The target is the ribonuclease P protein component of Pseudomonas aeruginosa.

Target sequence: MVSRDFDRDKRLLTARQFSAVFDSPTGKVPGKHVLLLARENGLDHPRLGLVIGKKNVKLAVQRNRLKRLIRESFRHNQETLAGWDIVVIARKGLGELENPELHQQFGKLWKRLLRNRPRTESPADAPGVADGTHA

Starting minibinder: HEESPEELAEERMLKALLVAAQARKYFRRKFGADDPRAKAFRRELRENPDIRTFEDMRRTARRYGLEEDLEQFKAFYESQGFGFEETEEDDQ

Modelled complex:
Amino acid sequence: MVSRDFDRDKRLLTARQFSAVFDSPTGKVPGKHVLLLARENGLDHPRLGLVIGKKNVKLAVQRNRLKRLIRESFRHNQETLAGWDIVVIARKGLGELENPELHQQFGKLWKRLLRNRPRTESPADAPGVADGTHA
Amino acid sequence: HEESPEELAEERMLKALLVAAQARKYFRRKFGADDPRAKAFRRELRENPDIRTFEDMRRTARRYGLEEDLEQFKAFYESQGFGFEETEEDDQ
Repeated sequence: MVSRDFDRDKRLLTARQFSAVFDSPTGKVPGKHVLLLARENGLDHPRLGLVIGKKNVKLAVQRNRLKRLIRESFRHNQETLAGWDIVVIARKGLGELENPELHQQFGKLWKRLLRNRPRTESPADAPGVADGTHA
Repeated sequence: HEESPEELAEERMLKALLVAAQARKYFRRKFGADDPRAKAFRRELRENPDIRTFEDMRRTARRYGLEEDLEQFKAFYESQGFGFEETEEDDQ
């Protein structure tokens, strides 16, 4: 059942898609070694993008390990993450964490995203959130 | 093994998009939405495809008289635990 087409629908693919999240996030979850930026997408499923740069994770084997682990964690949580475009951005030190720690951290990061997202978009209910979406 | 050349180019592009977006937010916060020089600089960062490295951003900022502010952004960005790639000569 897991196919490349299924994974493609769950991936951010274009510069425009990434820029929408970077420019106008409606969810932001900072961690010690990672930053999540997220934006509501209006779809019935989530999408994931990864920014894991060499300056933050030097070894290619570690970057590939992180990509694999993060994608698996996302896939396991995709029903609860529905409606979100999410970009995971590595900070220095992420590649040095072992797999059990990474699994725990990403599990917590997904939950924090869902808990901290703005509740409303209407001008009457959340004027500050509307200001935060202004790029 | 290693990422393919295509994967490395994509990752480099995504990092450039991220840095440019973070720079635009920094300048919007520092100068406000309506400062003409900062607004024009932010628009060029968004729209000019020839801005692909931090050195490109530095040259652009210099044309708007904002080079010192861009260096302050770089220091801020690095203080947040993010590394910078200033050229395209990174290890593959």

All structures and outcomes here are computed, so every change in binding is a prediction, not a measurement.

What does L14M+F82I+E85Q do to the starting design, our first parent? Predicted affinity decreases, and the mutant is set aside. In the binder's tail, Phe82 lies against the target's Leu35, Ile89 and Arg91, whereas the smaller isoleucine reaches only Ile89. Gln85 lets go of target Lys55 and the binder shifts, although Met14 in helix 1 still meets target Phe18. Lost packing in the tail is a plausible cause, but the changes cannot be separated.

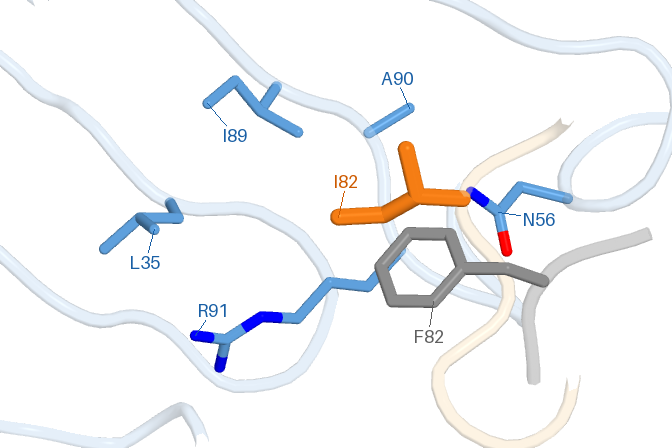
F82I near target Leu35, Ile89 and Arg91, with the old side chain gray, the new one orange and target residues blue. Each close-up shows one of several predicted models, with close polar atoms joined by dashes; some don't hold up in repeat predictions, and the text doesn't count them.

How about R46H+F82S? Again, predicted affinity decreases. Position 46 in helix 2 only grazes the target with either side chain, but the small, polar Ser82 abandons the phenylalanine's patch entirely. The binder moves, losing backbone hydrogen bonds to target Arg91 and Lys92. Both replacements at 82 suggest that a large hydrophobic ring anchors the tail.

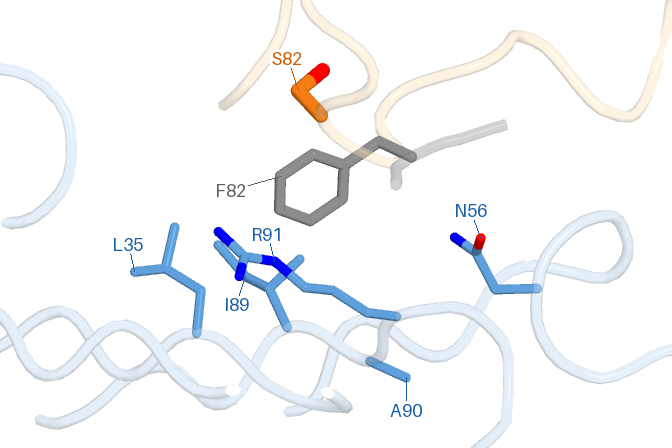
F82S beside target Leu35, Ile89 and Arg91.

What would you expect from R46N+D91Y? Predicted affinity holds about level, so the parent stays. Asn46 trades a glancing contact with target Asp23 for packing against the target's terminal Ala135, while the tail's Tyr91 gives up a faint touch on target Lys54. Neither original contact seems to contribute much.

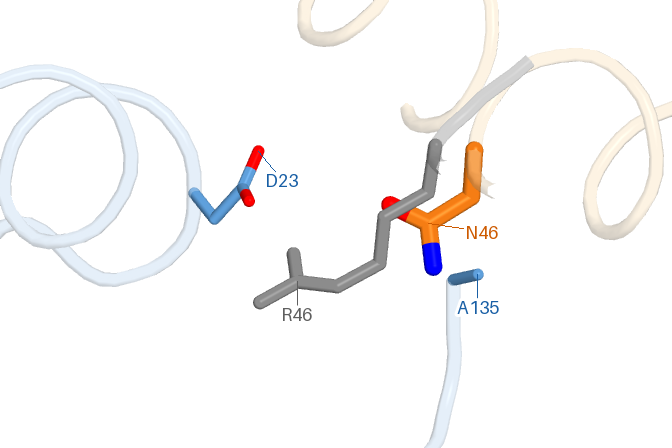
R46N with target Asp23 and Ala135.

Which way does Q80L+F84L+Q92D go? It decreases predicted affinity. Leu80 in helix 4 keeps the backbone hydrogen bond to target Arg91 and adds packing against His134 and Ala135. In the tail, Leu84 still only brushes target Lys55, and the backbone of Asp92 bonds to target Lys54. Binder Ala21 does come away from target Phe22, but the contacts offer no clear explanation.

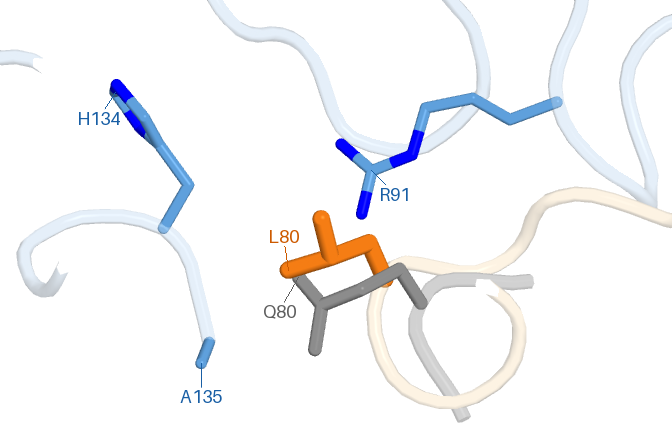
Q80L with target Arg91, His134 and Ala135.

What happens with E3D+K15S+R24M? The result is a decrease in predicted affinity. Near the binder's N-terminus, the shorter Asp3 pairs with target Lys67 and Arg71 instead of Arg63 and Lys67. In helix 1, Ser15 remains marginal, and the uncharged Met24 cannot keep the salt bridge to target Asp23. The binder also shifts, losing some packing on target Phe22 and Leu35, which may be part of the cost.

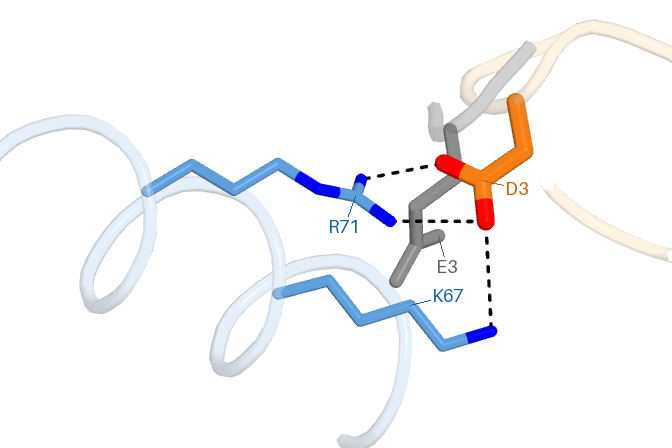
E3D near target Lys67 and Arg71, with the parent overlaid on the mutant's pose.

And R24H on its own? Predicted affinity is essentially unchanged, and the starting design remains the parent. His24 loses the salt bridge to target Asp23, and the binder resettles. That bridge appears dispensable, though new contacts elsewhere could mask its loss.

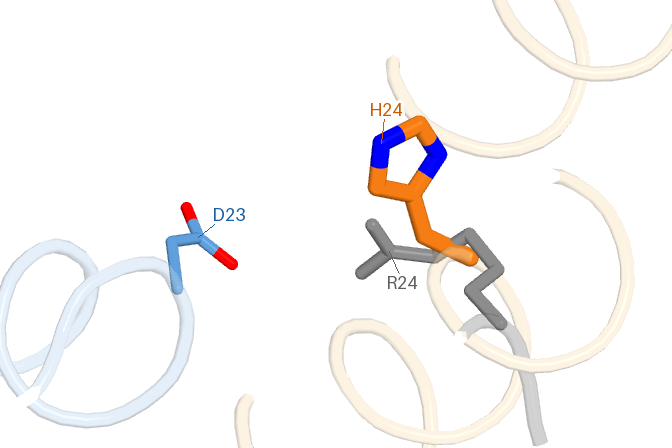
R24H beside target Asp23.

Where does E10F+E11Q+F84I take us? Predicted affinity increases greatly, and this mutant becomes the parent. In helix 1, Glu10 has no lasting partner, whereas Phe10 rests against target Thr14, Ala15 and Phe18. Gln11 exchanges a salt bridge with target Lys67 for hydrogen bonds to the backbone of target Leu50 and Ile52, a job suited to an amide that can both donate and accept. In the tail, the backbone of Ile84 bonds to target Lys55. A wider hydrophobic face and backbone bonding probably cooperate, but no single change can claim the gain.

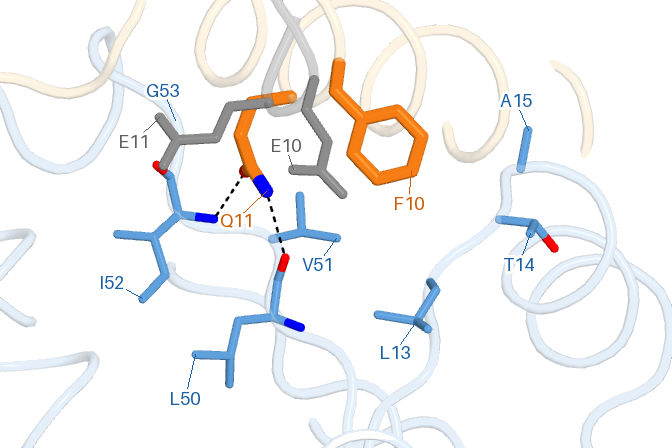
E10F and E11Q with target Thr14, Ala15, Leu50 and Ile52.

What follows if we add K15E+A21S, both in helix 1? Predicted affinity increases, and both changes carry forward. Lys15 only skims target Lys55 and Asn56, while Glu15 hydrogen-bonds to Asn56 and may better suit that lysine-rich loop. Ser21 keeps alanine's packing against target Phe22, and its hydroxyl adds hydrogen bonds to that residue's backbone and to target Asp23.

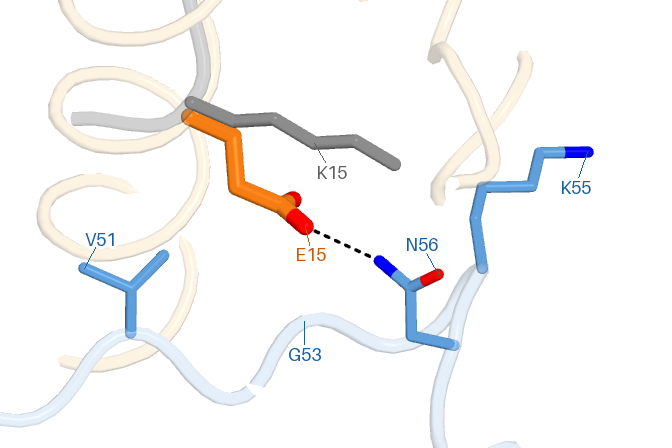
K15E among target Val51, Gly53, Lys55 and Asn56.

How does L18F fare? A slight increase in predicted affinity makes it the new parent. Leucine at this helix 1 position already touches target Phe22 and Ile89. The larger ring keeps both and reaches Leu37, presumably filling the hydrophobic surface a little better.

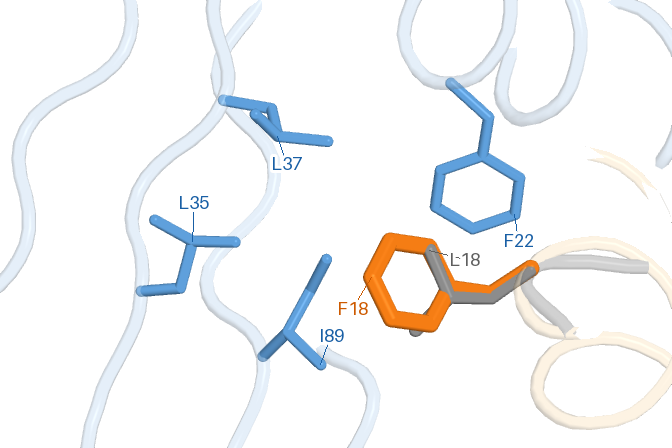
L18F near target Phe22, Leu37 and Ile89, with the parent overlaid on the mutant's pose.

What of G83Y, in the tail? Predicted affinity decreases, so glycine stays. Tyr83 retains the backbone bond to target Asn56 and adds packing against Lys55 and Lys92, but binder Gln80 loses its bond to target Arg91. Glycine may permit a backbone shape that a bulky residue strains.

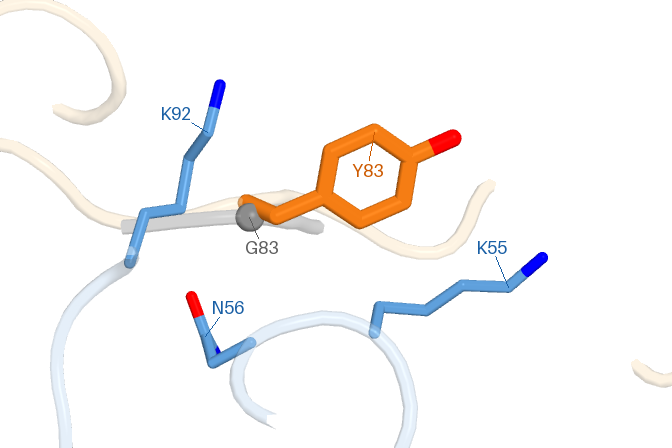
G83Y with target Lys55, Asn56 and Lys92.

How does F18L+K25A+P36E compare? Predicted affinity scarcely moves, and the parent is kept. Leu18 no longer reaches target Leu37, Ala25 in helix 1 drops lysine's contacts with target Phe22 and Asp23, and position 36 in helix 2 stays clear of the interface. These losses seem small, or are offset by a new salt bridge from binder Asp91 to target Lys54.

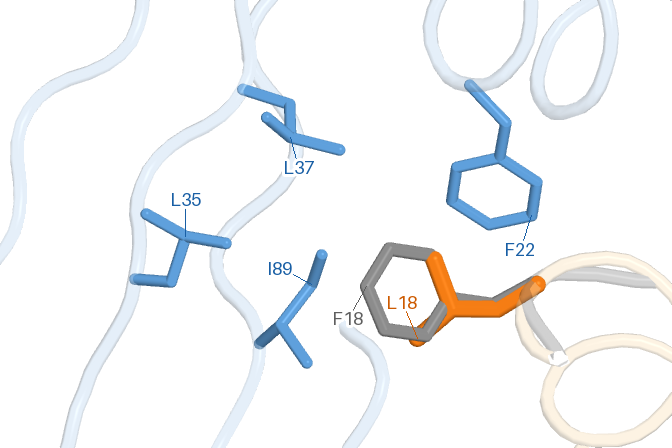
F18L with target Phe22, Leu37 and Ile89.

What does R42Y do in helix 2? It decreases predicted affinity and is dropped. Unlike arginine, Tyr42 engages target Asp23, through packing and a hydrogen bond. Meanwhile binder Arg24 loses its salt bridge there, Lys25 its packing there, and Glu15 its bond to target Asn56. The new contact apparently disturbs more than it supplies.

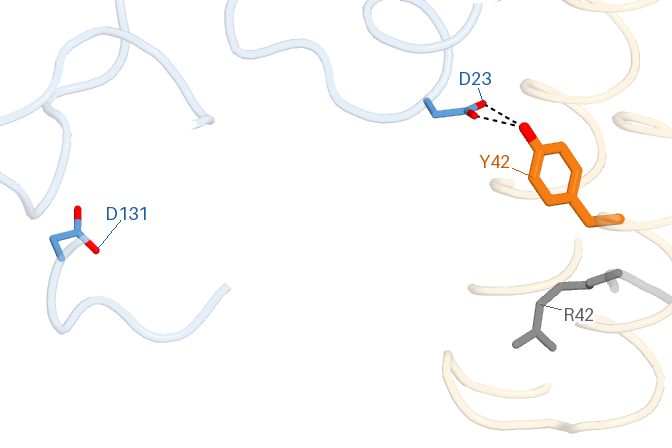
R42Y with target Asp23 and Asp131.

What is your guess for E15Y+R28H+G83W? Here predicted affinity decreases, leaving the parent in place. Tyr15 still bonds to target Asn56, His28 in helix 1 finds target Thr133, and Trp83 lies against target Lys55, Asn56 and Lys92. These contacts do not explain the decline, though bulk at 83 is suspect after G83Y, and losing the negative charge at 15 may contribute.

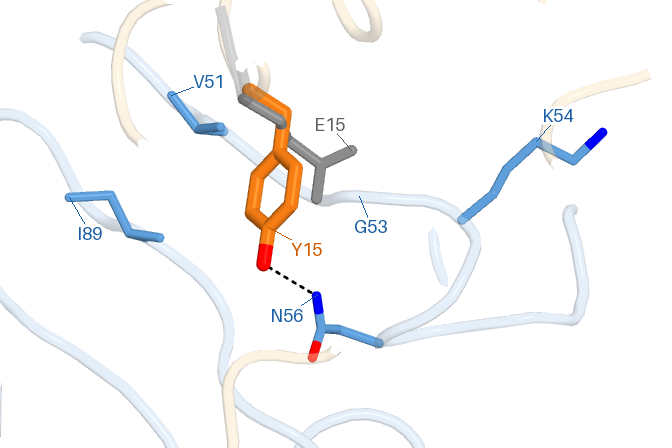
E15Y among target Val51, Gly53 and Asn56.

And what about F18L+S21A+D90E? Predicted affinity stays much the same, and so the parent stands. Leu18 gives up target Leu37, Ala21 loses serine's hydrogen bonds but still touches target Phe22, and the tail's Glu90 sheds a faint contact with target Lys54. This hints that Glu15 matters more than Ser21 in their joint gain, although no mutant isolates it.

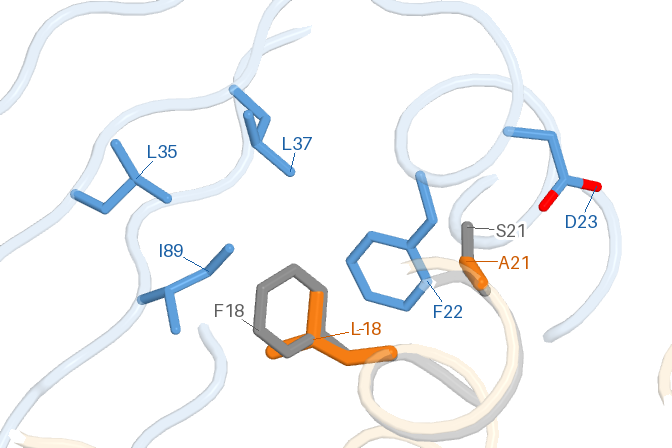
F18L and S21A with target Phe22, Asp23, Leu37 and Ile89.

The best design overall is therefore the L18F mutant, carrying E10F+E11Q+K15E+L18F+A21S+F84I, with predicted affinity far above that of the start.

Its sequence: HEESPEELAFQRMLEALFVASQARKYFRRKFGADDPRAKAFRRELRENPDIRTFEDMRRTARRYGLEEDLEQFKAFYESQGFGIEETEEDDQ

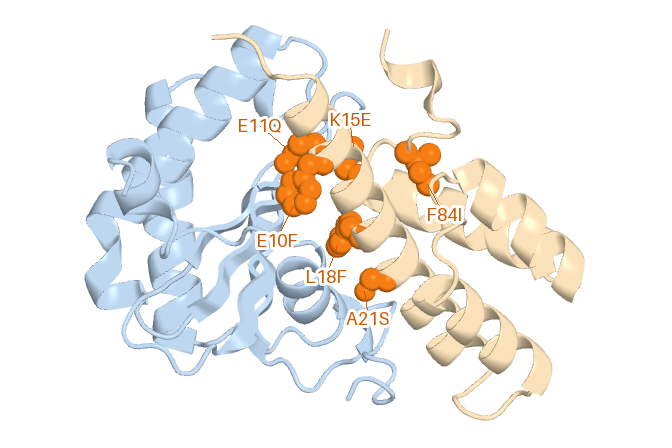
The whole final complex, with the target pale blue, the binder pale orange and side chains that differ from the start as orange spheres.

So what does this target want? The predictions favor a hydrophobic face on helix 1, with Phe10, Leu14, Leu17 and Phe18 covering the target's Ala15, Phe18, Phe22, Leu37, Val51 and Ile89. Leucine serves almost as well at binder position 18. Alongside, they favor an amide at 11 for the target's Leu50 and Ile52 backbone, an acid at 15 for its Asn56, and a small residue at 21. The binder's Arg24 and Lys25 appear more negotiable.

In the tail, the predictions favor an aromatic ring at 82 against target Leu35, Ile89 and Arg91, and glycine at 83, amid backbone hydrogen bonds to the target. They argue against shrinking 82, putting a bulky ring at 83, or crowding target Asp23 from position 42, even when such changes bring new contacts.